Nanobody variants against a bacterial BrnT family toxin

The target is a bacterial toxin of the BrnT family, and the binder is a nanobody (VHH). Every structure and outcome here is computed, and none has been measured.

Target sequence: MAITYDFAKSVKNVDQRGLSFGLVHRFDWDSALILVDNRREYNEARYQALGTIENRLHMLVFTMRGDDIRVISLRKANGREKARYEEARPRID

Starting nanobody: EVQLLESGGGLVQPGGSLRLSCAASGFPFHFFFMSWVRQAPGKGPEWVSGIAPRRGNTYYAASVKGRFTISRDNSKNTLYLQMNSLRAEDTAVYYCARSLVATSSPDLEPRGQGTLVTVSS

Predicted complex (target, then binder):
């Protein structure tokens, strides 16, 4: 599995948010909440993932290219997204 | 097209065992947290168990912990539930679902049609 992205967009994201798209290599998929757009208006599915990078929750938007990930955007999660993440996680007790 | 197909349900006596399977296709199975959810007649859905996509950490509702074992085979895009020491209250239609469903009604459209498990003497 490879992580791909538009380099110019990654540089812009560093300038605006301090986050390189290369950080997606450290994304914790095991604890992530992944959502799919169910409307099927286009041929390309987009996925939203709430997951941690270095113990901080992030919102990652990506598409699939075969088995590879194409990063669309990356930012820190806001308070609403943090709440959504905590509500959606499995509870064992 | 996302497809989830459950199988392995049936009629079993209390104390018995069943192994459920879920064949998945149409999405990148190995990225998704997968769960089993059940719905007893006349009741709302109940999250049963879940398994993380990469390292395979497992999670169980208190009502099934110690009796049920979730597993997955990412090379076969298949999710499993081994159910042991079955009780009458385990009677339900069992569904596999992708992403997290344990604490809220999911926004998840994709789930299978379910497999019926009946535990009766």
């Amino acid at each position: 599995m490879a992580i791909t992205y538009d380099f110019a967009k990654s540089v812009k994201n560093v300038d605006q948010r301090g986050l390189s798209f290369g950080l997606v290599h450290r994304f914790d998929w095991d604890s992530a909440l992944i959502l799919v757009d169910n409307r099927r208006e286009y041929n390309e599915a987009r996925y939203q993932a709430l997951g941690t990078i270095e113990n901080r929750l992030h919102m990652l938007v990506f598409t699939m290219r075969g088995d590879d990930i194409r990063v669309i955007s990356l930012r820190k999660a806001n308070g609403r997204e943090k709440a959504r993440y905590e509500e959606a996680r499995p509870r064992i007790d | 097209e996302v497809q989830l197909l459950e199988s392995g349900g049936g009629l079993v006596q209390p104390g018995g065992s069943l192994r459920l399977s879920c064949a998945a296709s149409g999405f990148p199975f190995h990225f998704f947290f997968m769960s089993w959810v059940r719905q007893a007649p006349g009741k709302g859905p109940e999250w049963v168990s879940g398994i993380a996509p990469r390292r395979g950490n497992t999670y169980y509702a208190a009502s099934v912990k110690g009796r049920f074992t979730i597993s997955r085979d990412n090379s076969k895009n298949t999710l499993y539930l081994q159910m042991n020491s079955l009780r009458a209250e385990d009677t339900a239609v069992y569904y596999c679902a992708r992403s997290l469903v344990a604490t809220s009604s999911p926004d998840l459209e994709p789930r299978g049609q379910g497999t019926l498990v009946t535990v009766s003497s």

Residues are numbered sequentially along each chain, without an antibody numbering scheme. In the starting design, CDR1 lies against a largely hydrophobic surface: binder P28 meets target Y47 and M64, binder F31 meets target M1, W29, M64 and I69, and binder F32 meets target I34, V36 and Y47. In CDR2, binder A52, P53, R54 and R55 gather around target D30, an acidic loop residue. Near the target's C-terminus, binder Y59 touches target P90 and I92, and binder A102 of CDR3 also touches that proline. Each variant is made from the current lead, the best nanobody so far, beginning with this one.

What does R54E do? Binder R54, in CDR2, rests against target D30 and shares a backbone hydrogen bond with it.

Prediction: The modelled interaction gets weaker, and the lead is unchanged. The variant has no reliable placement, so its contacts are unknown. A plausible cause is repulsion between the new glutamate and the target's aspartate.

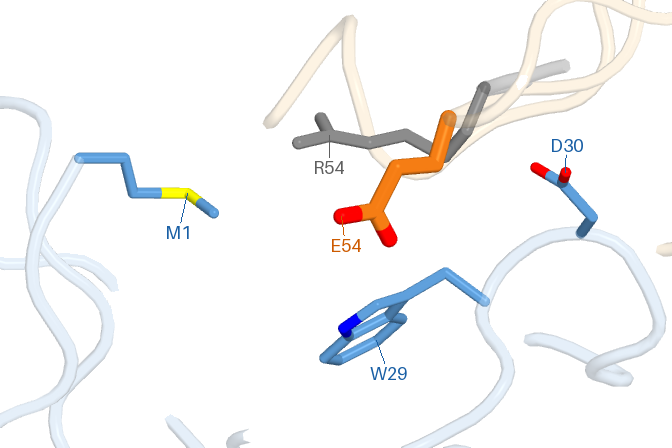
R54E, with the old side chain in gray, the new one in orange, and target M1, W29 and D30 in blue. Dashes in these pictures mark polar contacts in a single prediction; the text goes by what most predictions agree on, which may be fewer bonds.

How does P53T fare? Binder P53 sits in the same loop and also leans on target D30.

Prediction: This variant is predicted to bind more weakly than the lead, and its position on the target is uncertain. Proline restricts the backbone, so threonine may loosen the turn that presents CDR2 to the target.

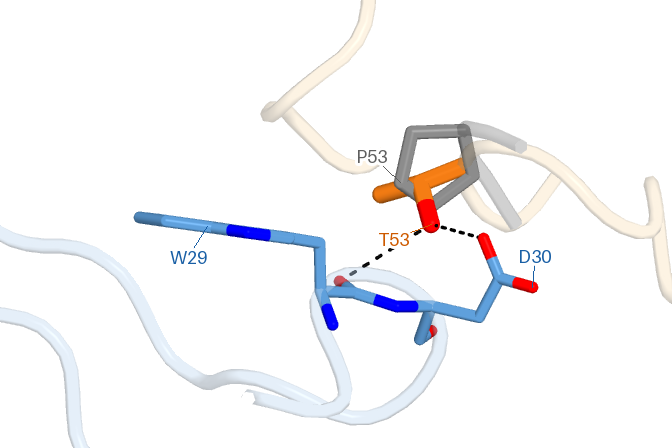
P53T beside target W29 and D30.

What follows from A102Y, which puts a large aromatic ring in CDR3? Binder A102 touches target P90.

Prediction: The variant is about level with the lead by the score, so alanine stays. The tyrosine lies against target R91 instead, which suggests that one contact is traded for another of similar worth.

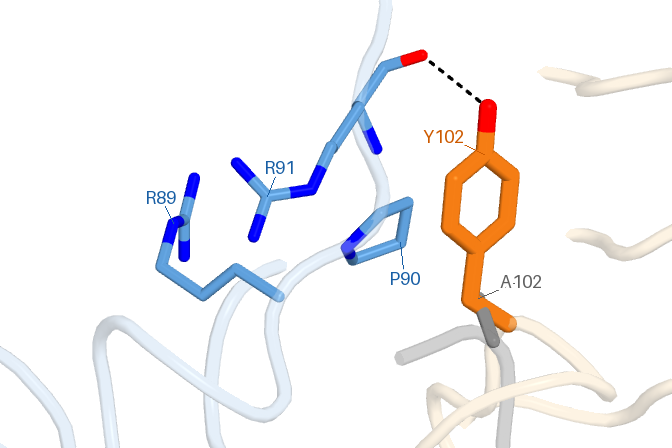
A102Y with target R89, P90 and R91.

What happens with P53N, which replaces the binder proline against target D30 with a polar amide?

Prediction: By the model, the variant is less likely to bind, and it is set aside. No dependable arrangement emerges. Asparagine can form hydrogen bonds, but that apparently does not make up for losing the rigid ring.

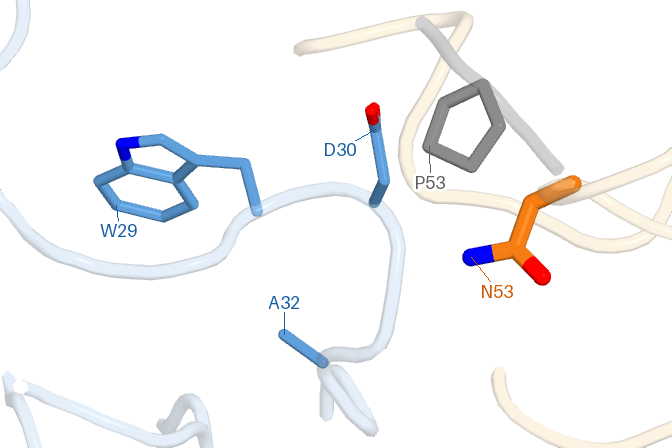
P53N near target W29, D30 and A32.

How does P28M compare with the lead? Binder P28, in CDR1, sits against the target strand residues Y47 and M64.

Prediction: It is inferior by the score, and proline is retained. The methionine's contacts cannot be assigned with confidence. Since methionine is also nonpolar, the position may depend on proline's compact shape or its hold on the loop.

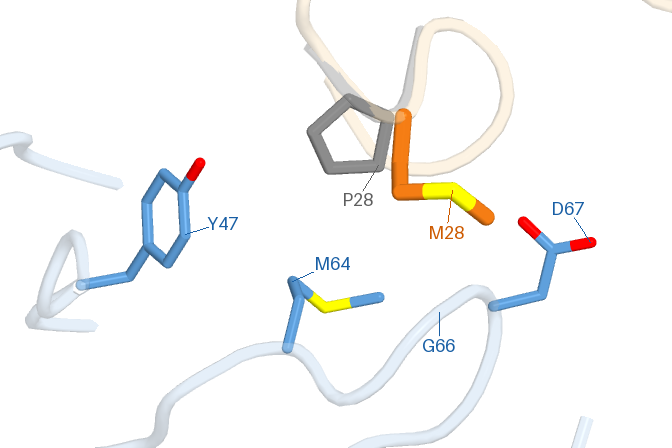
P28M, laid onto the earlier design's pose, with target Y47, M64, G66 and D67.

What is the effect of P53R, which brings a positive charge to where the binder's proline meets target D30?

Prediction: Binding is expected to be weaker than the lead's, and the model cannot settle on a placement. Opposite charges might seem a natural match, but threonine, asparagine and arginine all fall short here, pointing to loop shape as the likelier requirement.

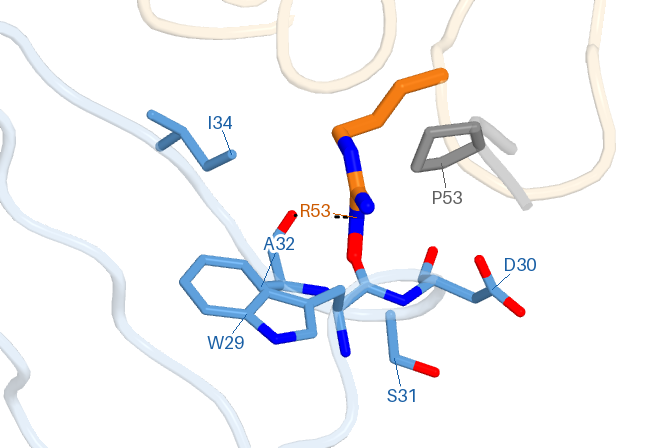
P53R among target W29, D30, S31, A32 and I34.

What do F32M and P53V do together? Binder F32, in CDR1, covers target I34, V36 and Y47, while binder P53 adjoins target D30.

Prediction: The modelled interaction weakens, and neither mutation is kept. The new contacts are unresolved. Losing the proline fits the earlier results, but the cost, if any, of exchanging the aromatic ring for a flexible chain cannot be separated from it.

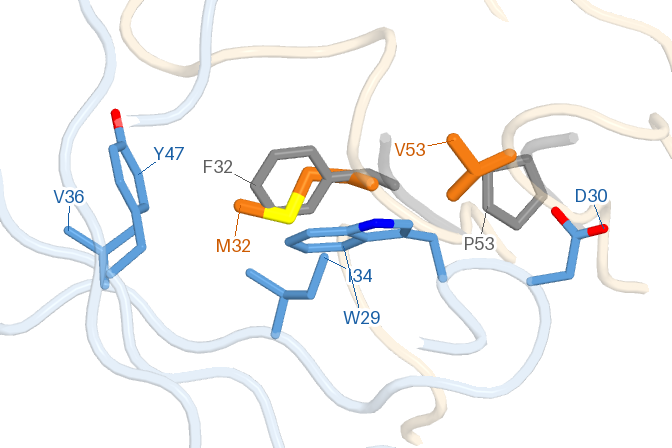
F32M and P53V with target W29, D30, I34, V36 and Y47.

How does the pair F33Y and R55I fare? Binder F33, in CDR1, only grazes target D30. Binder R55 forms salt bridges with target D28 and D30, and lies against the latter with a backbone hydrogen bond.

Prediction: The model makes this variant less likely to bind, and the lead stands. There is no trustworthy structure to inspect. Isoleucine cannot form salt bridges, which is a reasonable explanation, although the tyrosine may contribute too.

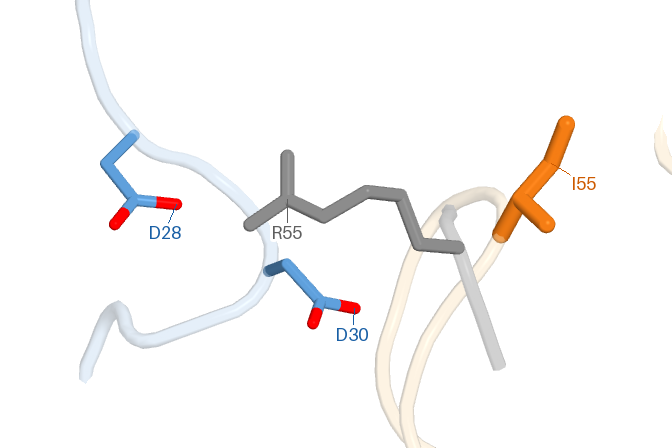
R55I beside target D28 and D30.

What about F33N with R54T? Binder F33 makes only glancing contact with target D30, whereas binder R54 rests on it and shares a backbone hydrogen bond.

Prediction: The score is essentially unchanged, and the lead stays. The variant's placement is uncertain, so contacts cannot explain the tie. It tentatively suggests that arginine is dispensable at binder position 54, and that R54E suffers mainly from its negative charge, though the paired mutations could offset each other.

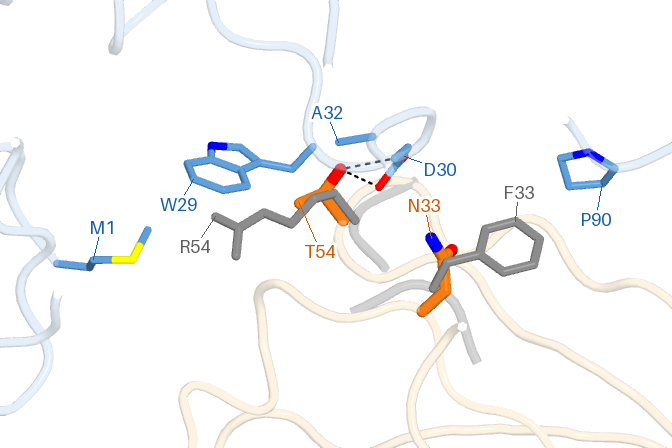
R54T and F33N with target M1, W29, D30, A32 and P90.

What does S104R do? Binder S104, in CDR3, has no consistent contact with the target.

Prediction: The variant is predicted to bind more tightly and becomes the current lead. Binder R104 forms a salt bridge with target D93, lies along target I92 and hydrogen bonds to that residue's backbone. Binder A102 also shifts from target P90 to I92. The long, positive side chain probably helps by reaching an acidic tail that is too distant for serine.

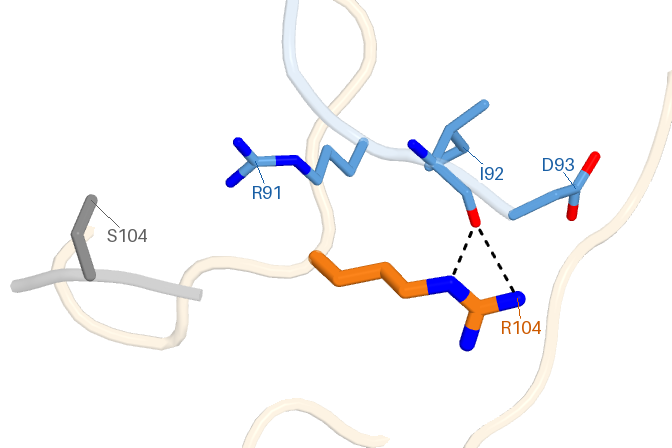
S104R, with the old binder laid onto the new pose, near target R91, I92 and D93.

With S104R carried forward, how does F31P fare? Binder F31 nestles among target M1, W29, M64 and I69.

Prediction: It is inferior to the current lead by the score and is dropped. Its binding arrangement is unclear. Proline likely covers too little of this hydrophobic patch, and may also distort the CDR1 backbone.

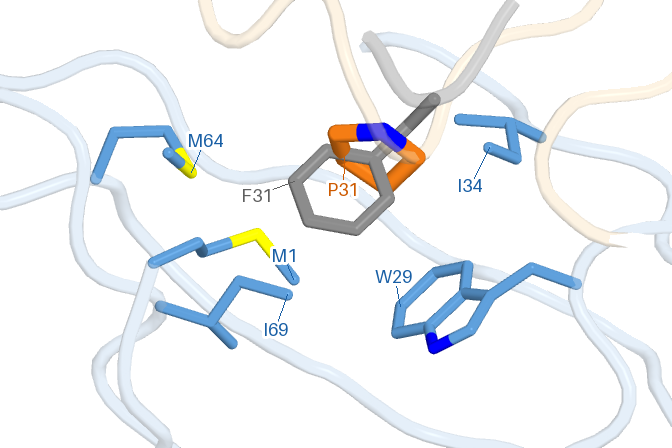
F31P with target M1, W29, I34, M64 and I69.

What results from combining R55G and L100S? Binder R55 pairs with target D28 and D30. Binder L100, in CDR3, rests on the target strand residue I34, and their backbones share a hydrogen bond.

Prediction: The modelled interaction gets weaker, so both mutations are discarded. No firm placement is found. Glycine removes the charged side chain, while serine could keep a backbone bond but offers little nonpolar surface. Either change could be responsible.

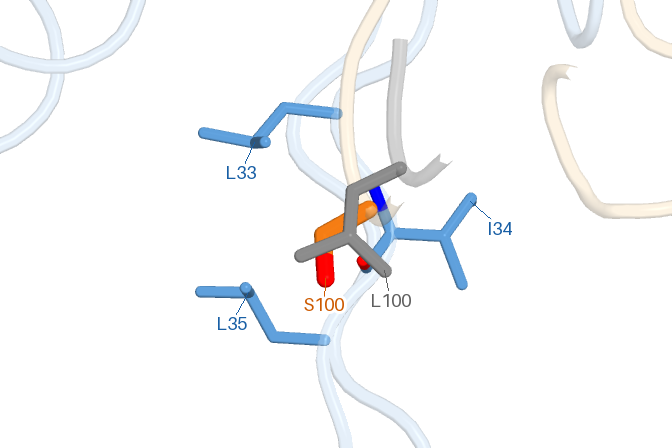
L100S alongside target L33, I34 and L35.

What happens with R55K alone, which keeps a positive charge where the binder's arginine bridges target D28 and D30?

Prediction: This variant is predicted to bind more weakly, and arginine stays. The lysine's contacts remain undetermined. Charge alone seems insufficient: arginine's flat guanidinium group can donate hydrogen bonds in several directions, which may suit neighboring aspartates better than lysine's amine does.

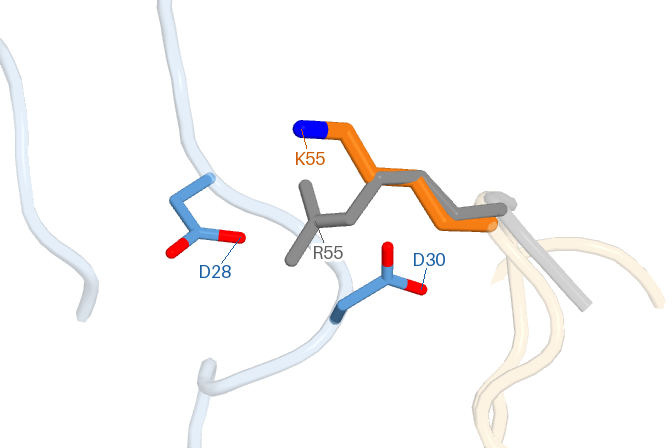
R55K next to target D28 and D30.

How do A52T and N57T change matters in CDR2? Binder A52 touches target D30, and binder N57 makes no lasting target contact.

Prediction: The variant is far superior by the score and becomes the current lead, adding both mutations to S104R. Binder T52 still touches target D30 and now hydrogen bonds to it, while binder T57 has no regular partner on the target. A small hydroxyl-bearing side chain beside the aspartate is the likelier source of the gain, but neither mutation is tested alone.

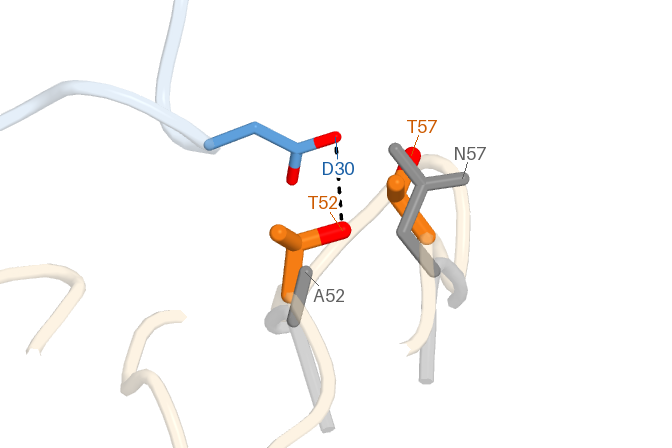
A52T and N57T with target D30.

What is the effect of F31L? The ring of binder F31 contacts target M1, W29, M64 and I69.

Prediction: The variant is predicted to bind much more tightly and takes over as the current lead. Binder L31 keeps those partners and also reaches target F62. Elsewhere, binder H30 gains contact with target M1, and binder V101 loses contact with target P90. Branched leucine may fit this patch better than a flat ring, while offering reach and backbone freedom that proline lacks.

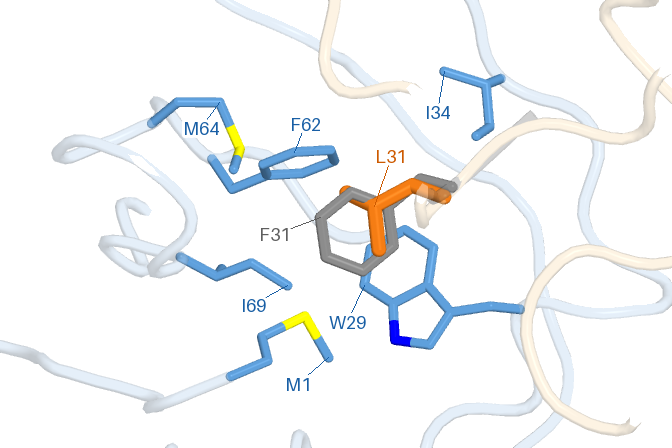
F31L among target M1, W29, I34, F62, M64 and I69.

What do H30Y and T52K do together? Binder H30, in CDR1, touches target M1 and D67 and hydrogen bonds to the latter's backbone. Binder T52 sits against target D30 and hydrogen bonds to it.

Prediction: By the model, the variant is far less likely to bind, and the lead is retained. Binder Y30 keeps the backbone bond and touches target M1 and M64. Binder K52 still meets target D30, but without the hydrogen bond. Binder L31 loses target M1 and M64, and binder F33 loses target I92, while binder F32 gains target Y47 and binder L100 gains target L33 and L35. Lysine may be too long for its site, or tyrosine may crowd the neighboring leucine; the pair leaves this open.

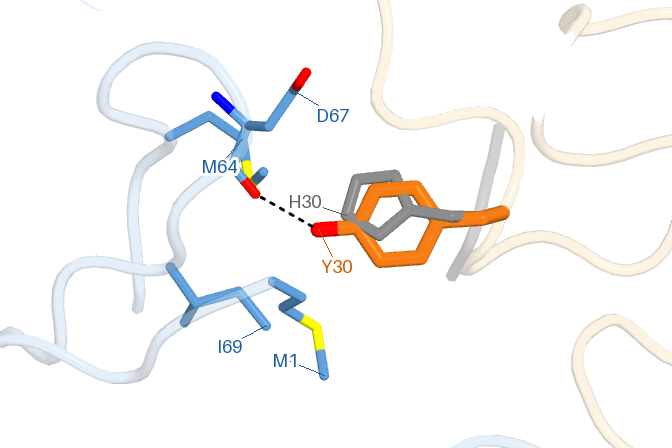
H30Y with target M1, M64, D67 and I69.

The best design overall carries F31L, A52T, N57T and S104R. It is predicted to bind much more tightly than the starting nanobody, and its interface is modelled with confidence.

Final nanobody: EVQLLESGGGLVQPGGSLRLSCAASGFPFHLFFMSWVRQAPGKGPEWVSGITPRRGTTYYAASVKGRFTISRDNSKNTLYLQMNSLRAEDTAVYYCARSLVATRSPDLEPRGQGTLVTVSS

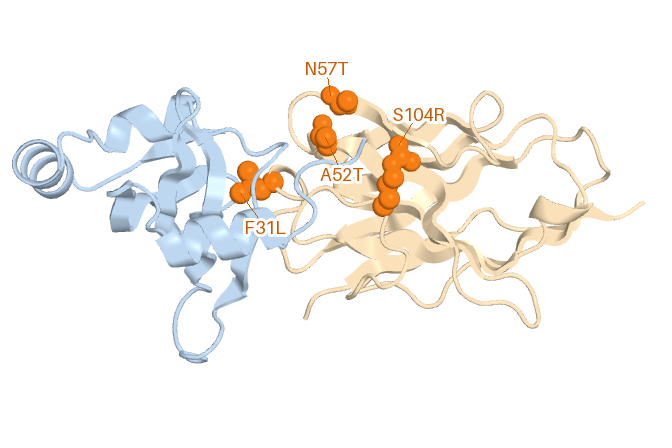
The whole final complex, with the target in pale blue, the binder in pale orange, and the side chains that differ from the start as orange spheres.

The predictions favor a binder that engages three areas of this target. On the hydrophobic patch of target M1, W29, F62, M64 and I69, they prefer leucine at binder position 31 to phenylalanine, and disfavor proline. Nearby, binder P28 is preferred to methionine against target Y47 and M64, and binder H30 bonds to the backbone of target D67.

At the acidic loop bearing target D28 and D30, they favor proline at binder position 53 and arginine at 55, where even lysine falls short. A small hydrogen bond donor such as threonine appears to suit binder position 52, though that evidence comes from paired mutations. Glutamate at binder position 54 is best avoided, as perhaps is a long side chain at 52.

At the target's C-terminal tail, they favor arginine at binder position 104, which holds target I92 in the final model, although its salt bridge to target D93 is no longer seen. CDR3 also keeps a backbone bond between binder L100 and target I34, while the extra bulk of tyrosine at binder position 102 brings no predicted benefit.